Biochemist: The target is a putative acyl-CoA-binding protein from Polistes.

Target sequence: MSLDEKFTKASEDVKKLSYKPSNACLLELYSLYKQATVGDCDTGKPNILEFEKKAKWEAWNKIKGMSQDEAKEKYITKANELMKLDEKNDS

Starting binder: SSPAARRFARIQKNAADRVIEVMFKLNKVLKDPRLKHTPAHLARFEQLFEQLDKLKERIEATTDPAELAALRRELRALEREVRAAIRAVRRSNQ

Structure prediction before any mutation:
Amino acid sequence: MSLDEKFTKASEDVKKLSYKPSNACLLELYSLYKQATVGDCDTGKPNILEFEKKAKWEAWNKIKGMSQDEAKEKYITKANELMKLDEKNDS
Amino acid sequence: SSPAARRFARIQKNAADRVIEVMFKLNKVLKDPRLKHTPAHLARFEQLFEQLDKLKERIEATTDPAELAALRRELRALEREVRAAIRAVRRSNQ
């Protein structure tokens, strides 16, 4: 499978997890997905009381400069780790 | 990288991740439509968000294990303050 095909599959598979990953983990997946599909964060820092928007922004902004392909690879790696935990817990 | 460097990075990441989880707990209470907040509660929540945010930045920036340990102690203290602030909101809504 191509990198893009693996990335697309990983993004579909994480939606099917039987458990909810931690918020920090979900933010990491969000940041890698945005970096992979859009590239560098180019928006301003949200207000502190808009916490969810700010948390997503910070996670994405922190990985500025990561190439889109590297972001895809890291996303796939993280998604596979989560899938492995899901399989182990289901057994 | 060395085993010590990898261990430091893991502890550092876990601490930063914990700050994120604490902030999400606070946000859940802030956004709960069943809870009314006084101006004092909102000001306290805003203060706590600012303190947690700055603590996370310090945790992520440090390269000193002794400083990281001190920052983790500060996190435990802030967690107690967050729990107290949440209790204050819930008690006022009973």
């Amino acid at each position: 499978m191509s990198l893009d095909e693996k990335f697309t599959k990983a993004s579909e598979d994480v939606k099917k997890l039987s458990y909810k990953p931690s918020n920090a983990c979900l933010l990491e997946l969000y940041s890698l997905y945005k970096q992979a599909t859009v590239g560098d964060c180019d928006t301003g820092k949200p207000n502190i009381l808009e916490f969810e928007k700010k948390a997503k922004w910070e996670a994405w902004n922190k990985i500025k400069g990561m190439s889109q392909d590297e972001a895809k690879e890291k996303y796939i790696t993280k998604a596979n780790e989560l899938m492995k935990l899901d399989e182990k817990n289901d057994s | 990288s060395s085993p010590a460097a990898r261990r430091f990075a893991r502890i550092q990441k876990n601490a930063a991740d914990r700050v994120i989880e604490v902030m999400f707990k606070l946000n859940k209470v802030l956004k709960d439509p069943r809870l009314k907040h006084t101006p004092a509660h909102l000001a306290r929540f805003e203060q706590l968000f600012e303190q947690l945010d700055k603590l996370k930045e310090r945790i992520e920036a440090t390269t000193d294990p002794a400083e990281l340990a001190a920052l983790r102690r500060e996190l435990r203290a802030l967690e107690r303050e967050v729990r107290a602030a949440i209790r204050a909101v819930r008690r006022s809504n009973q």

Structural biologist: All structures here are predicted, and the binding outcomes are computed from their interfaces rather than measured.

Biochemist: The first round is A9K/E57D. Neither binder residue has a steady contact with the target. What happens?

Structural biologist: The pair is predicted to be neutral, so the starting design remains the incumbent, the best so far. K9 and D57 make no lasting contact either, which probably explains the indifference.

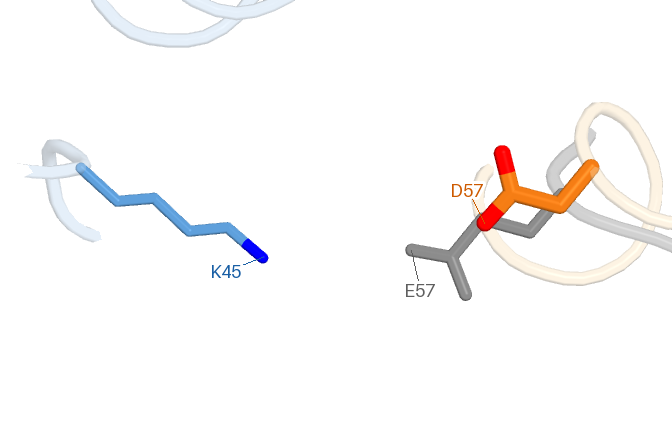
E57D near target K45, with the old side chain gray, the new one orange and target residues blue. In every panel, a dashed line is a polar contact in that particular model; only those that persist from model to model count as bonds in the text.

Biochemist: Next is K56G. The binder's lysine sits close to another positive charge, target K62.

Structural biologist: Predicted binding is about the same, and the edit is dropped. G56 has no steady target contact. Either the repulsion costs little, or glycine's poor fit to a helix offsets the relief.

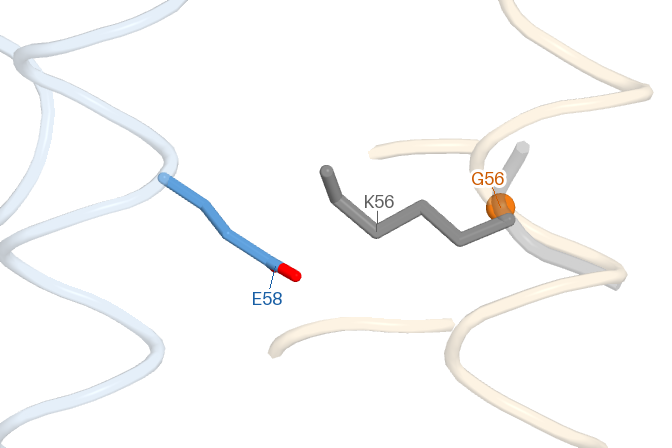
K56G with target E58.

Biochemist: What about F49W? This phenylalanine on the binder's second helix lies against target I48, L49 and F51.

Structural biologist: That design is expected to be a weaker binder. W49 keeps I48 and F51 but loses L49, although binder K31 gains a salt bridge to target E52. The larger ring may fit this hydrophobic patch less snugly.

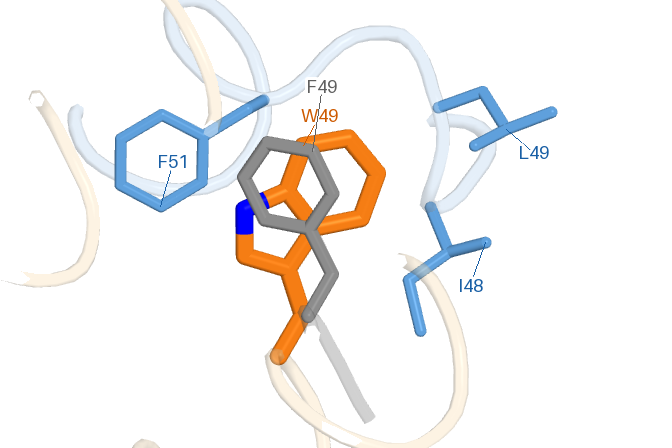
F49W with target I48, L49 and F51.

Biochemist: Now E21N/E57W. Binder E21 rests against target N23, hydrogen-bonds to it, and also bonds to the backbone of N23 and A24. E57 has no steady partner.

Structural biologist: The predicted effect is negative. N21 retains only a hydrogen bond to N23, and W57 finds no partner. Losing the charge and backbone bonds at 21 is a plausible cause, but the two edits can't be separated here.

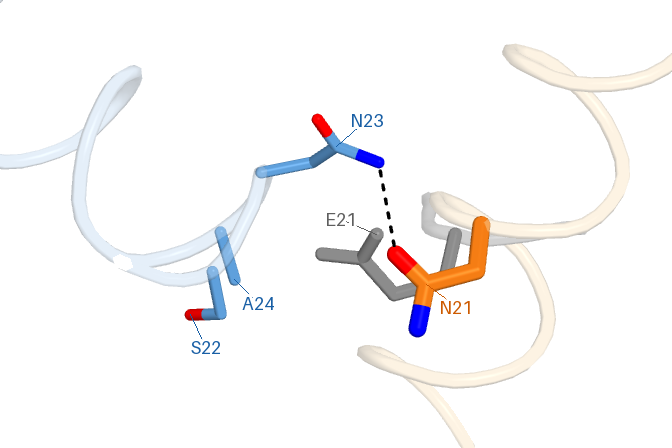
E21N with target S22, N23 and A24.

Biochemist: And D17E/E21Q? Binder D17 touches target A24, while E21 has those bonds to N23 and A24.

Structural biologist: It is predicted to bind more weakly. E17 still touches A24, but Q21 has no steady contact, and binder I20 loses target N23. Suspicion falls on position 21, though this round doesn't isolate it.

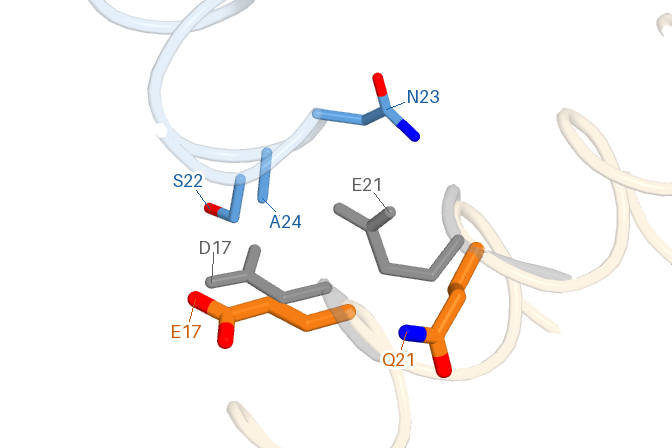
D17E/E21Q with target S22, N23 and A24.

Biochemist: Then F24S. The binder's ring, on its first helix, sits against target N23, L27 and F51.

Structural biologist: This is predicted to be strongly deleterious. No bound arrangement can be modelled with confidence, so there are no new contacts to describe. Presumably a small polar serine cannot replace the nonpolar surface that spans those residues.

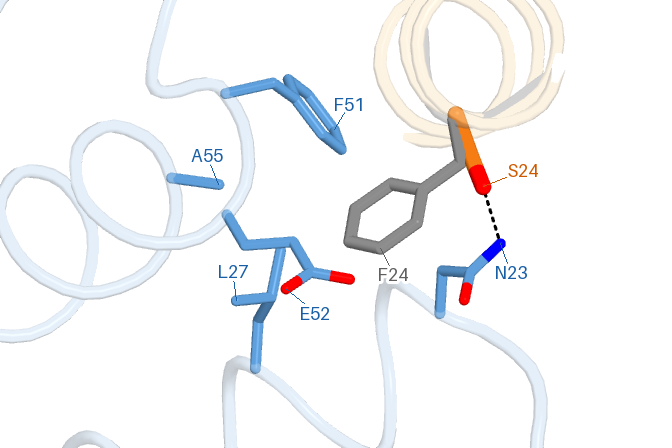
F24S with target N23, L27, F51, E52 and A55.

Biochemist: How does M23S fare? The binder's methionine leans on target F51.

Structural biologist: The variant is predicted to bind more tightly and becomes the incumbent. S23 still touches F51, so the list of partners doesn't explain the gain. Perhaps a shorter side chain lets that ring settle more comfortably against the helix.

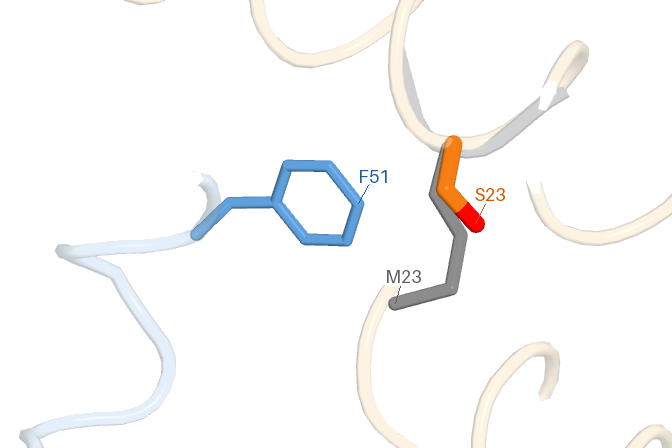
M23S with target F51.

Biochemist: On that background comes E21Q alone, replacing the glutamate bonded to target N23 and A24.

Structural biologist: It is expected to be a weaker binder, and E21 stays. Q21 again has no steady contact. Glutamine is nearly the same size, which points to charge. N23 and A24 lie at the start of a target helix, where exposed backbone NH groups typically welcome a carboxylate.

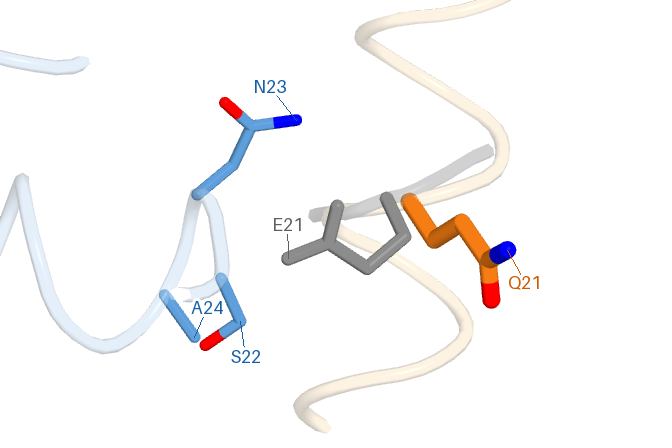
E21Q with target S22, N23 and A24.

Biochemist: What of E46D? In the incumbent, this second-helix glutamate lies along target I48 and L49.

Structural biologist: The predicted effect is negative. D46 loses both contacts, and binder F49 also comes away from I48 and L49, while binder F24 picks up target A55. Glutamate's extra methylene probably provides the reach to cover that hydrophobic loop.

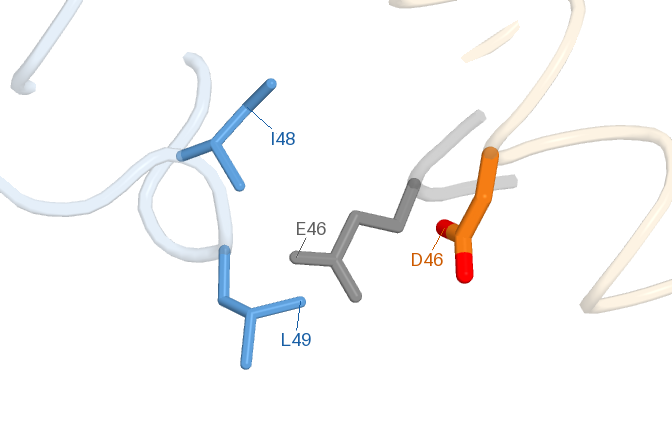
E46D with target I48 and L49.

Biochemist: Next, I20F. The binder's isoleucine nestles against target N23, A24 and L27.

Structural biologist: That design is predicted to bind much more weakly. F20 keeps those partners and adds F51 and A55, but binder F24 loses target L27. The new ring may crowd its neighbor out of place, so touching more residues need not mean fitting better.

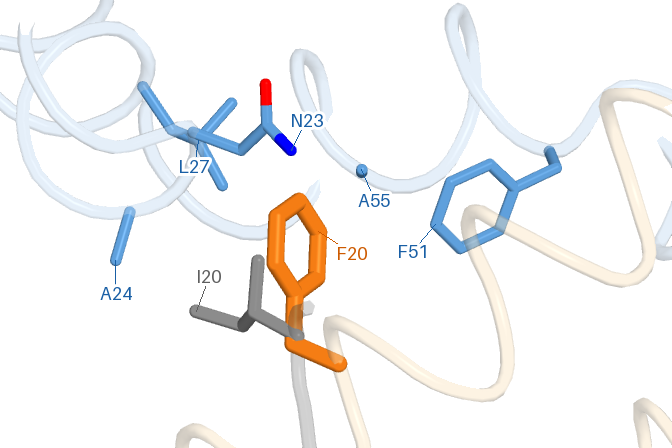
I20F with target N23, A24, L27, F51 and A55.

Biochemist: Now K56S, at the binder lysine near target K62.

Structural biologist: It is predicted to be neutral and isn't kept. S56 has no steady contact. With serine and glycine giving the same result, the nearby like charge seems to cost little.

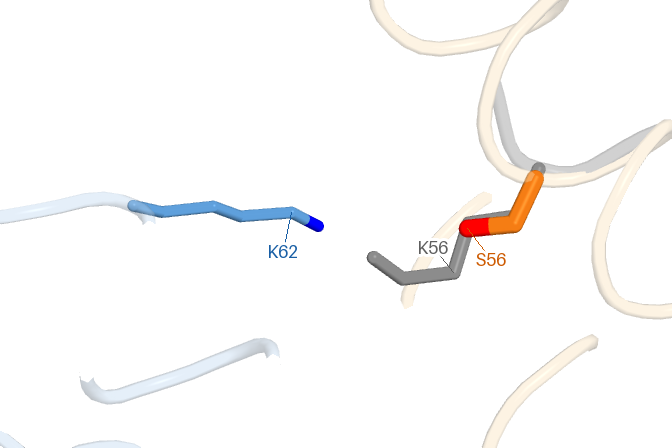
K56S with target K62.

Biochemist: And L30Y? The binder's leucine only grazes target L49.

Structural biologist: The edit is predicted to be beneficial, and it joins M23S in the incumbent. Y30 also just brushes L49, while binder E46 loses target I48 and binder F49 loses target L49. These contacts don't account for the improvement.

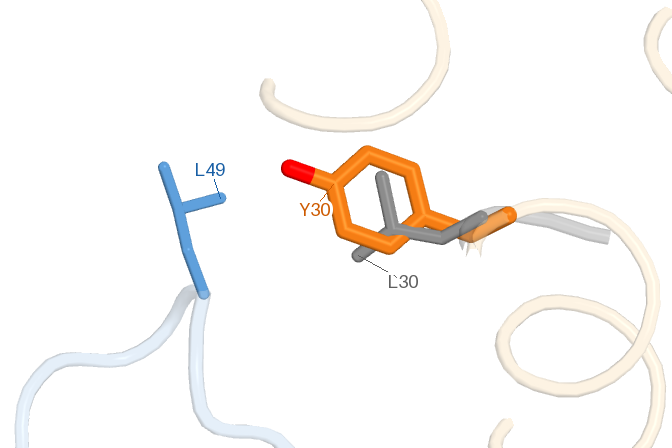
L30Y with target L49.

Biochemist: Then E21R. The binder's glutamate now touches target S22 as well as N23, with its hydrogen bonds to N23 and A24 intact.

Structural biologist: This is expected to be a far weaker binder. R21 holds no steady contact. A long, positive side chain that donates hydrogen bonds is probably badly matched to a helix start that offers donors of its own.

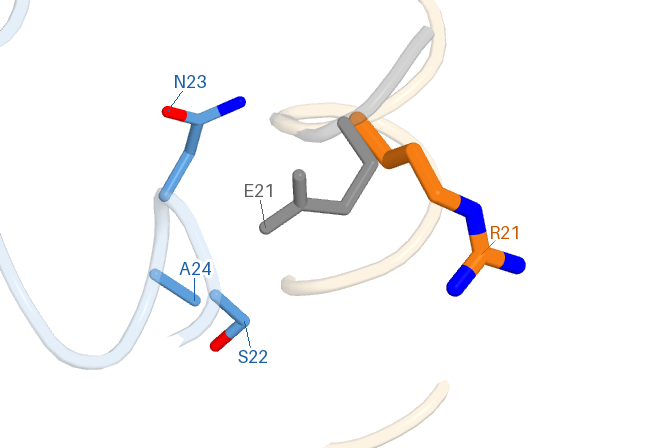
E21R with target S22, N23 and A24.

Biochemist: What does E21D do at that same spot beside target S22, N23 and A24?

Structural biologist: Predicted binding is essentially unchanged, so the incumbent stands. D21 keeps only a hydrogen bond to N23. Binder I20 loses target N23 and A24, and binder F24 loses target L27. Asparagine kept the same bond in a pair predicted to be deleterious, so the negative charge may matter more than the backbone bonds.

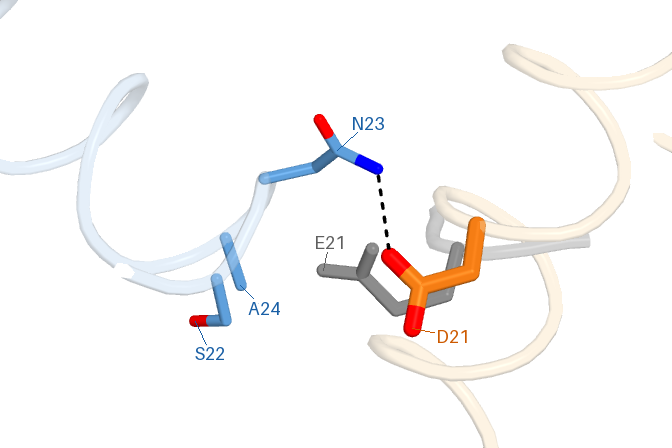
E21D with target S22, N23 and A24.

Biochemist: Now N27V. The binder's asparagine sits against target F51.

Structural biologist: The variant is predicted to bind more weakly and is set aside. V27 still touches F51, and binder K13 gains a salt bridge to target E28, so the contacts offer no clear cause. Valine's branched shape might suit this helical position poorly.

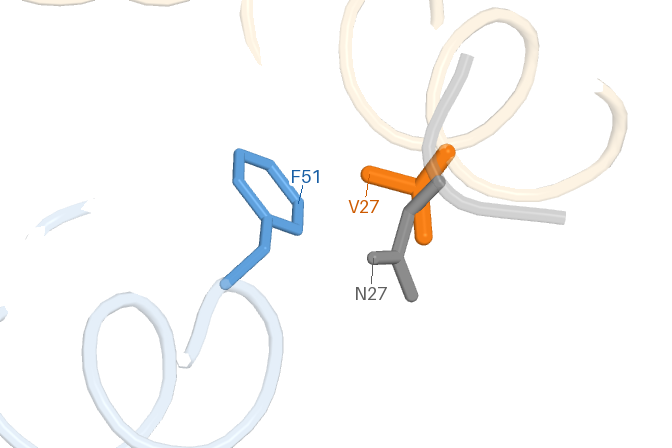
N27V with target F51.

Biochemist: What about E21D/A85F? Binder E21 engages target S22, N23 and A24, whereas A85, on the third helix, has no steady target contact.

Structural biologist: The predicted effect is positive, and both edits enter the incumbent. D21 hydrogen-bonds to N23, and F85 stays off the target. Binder Y30 and F49 now rest on target L49, though binder F24 loses target L27. Since E21D alone is predicted to be neutral on this background, the gain appears to need A85F, by itself or with D21. It may act indirectly through the binder's own packing.

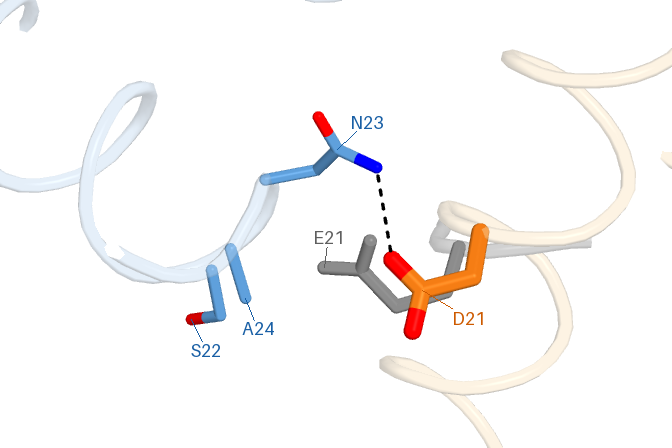
E21D with target S22, N23 and A24.

Biochemist: Next is F24L/E50Q. Binder F24 now contacts target N23 and F51, and binder E50 only skims target I48.

Structural biologist: The pair is predicted to be deleterious, and neither edit is kept. L24 has the same partners, and Q50 still skims I48. Leucine may cover F51 less well than an aromatic ring does, but the lost charge at 50 could also contribute.

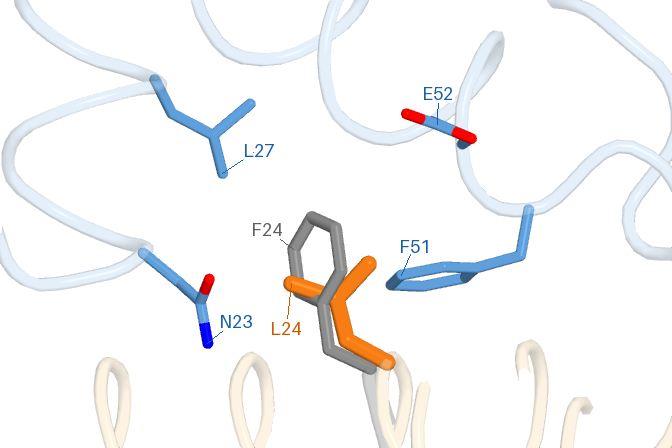
F24L with target N23, L27, F51 and E52.

Biochemist: Which design comes out best overall?

Structural biologist: The one carrying E21D/M23S/L30Y/A85F. It is predicted to bind much more tightly than the starting design, and its interface is modelled with confidence.

Final binder: SSPAARRFARIQKNAADRVIDVSFKLNKVYKDPRLKHTPAHLARFEQLFEQLDKLKERIEATTDPAELAALRRELRALEREVRAFIRAVRRSNQ

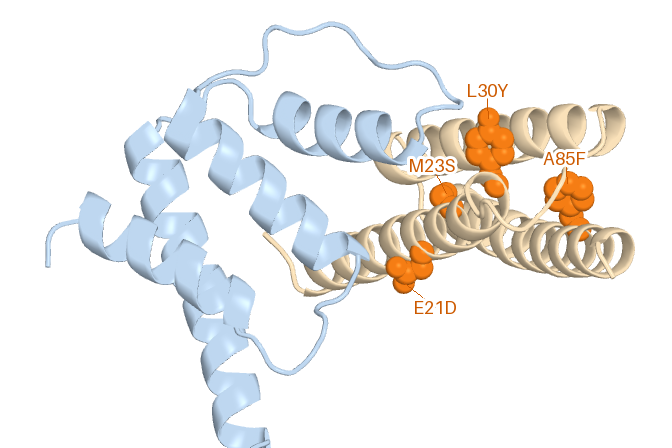
The whole final complex, with the target pale blue, the binder pale orange and the side chains that differ from the start as orange spheres.

Biochemist: So what does this target want from a binder?

Structural biologist: The predictions favor a well-fitted cover for target I48, L49 and F51. Binder S23, F24, N27 and F49 surround F51, with phenylalanine preferred at 24 and 49, serine over methionine at 23, and asparagine over valine at 27. Binder E46 supplies the length to reach I48 and L49, and tyrosine is favored over leucine at 30, beside L49.

At the start of the target's helix, they favor an acidic residue at binder position 21, either glutamate or aspartate, hydrogen-bonded to N23. Nearby, the moderately sized binder I20 fits against target A24 and L27, and binder D17 touches A24. Binder D53 and E60 form modelled salt bridges to target K54 and K62, but no edit tests their worth. Position 56 appears tolerant, and phenylalanine at 85 is favored alongside D21 despite lying off the interface.

The predictions argue most strongly against serine at binder position 24, phenylalanine at 20 and arginine at 21. They also disfavor a neutral amide at 21, a shorter acid at 46 and a bigger ring at 49.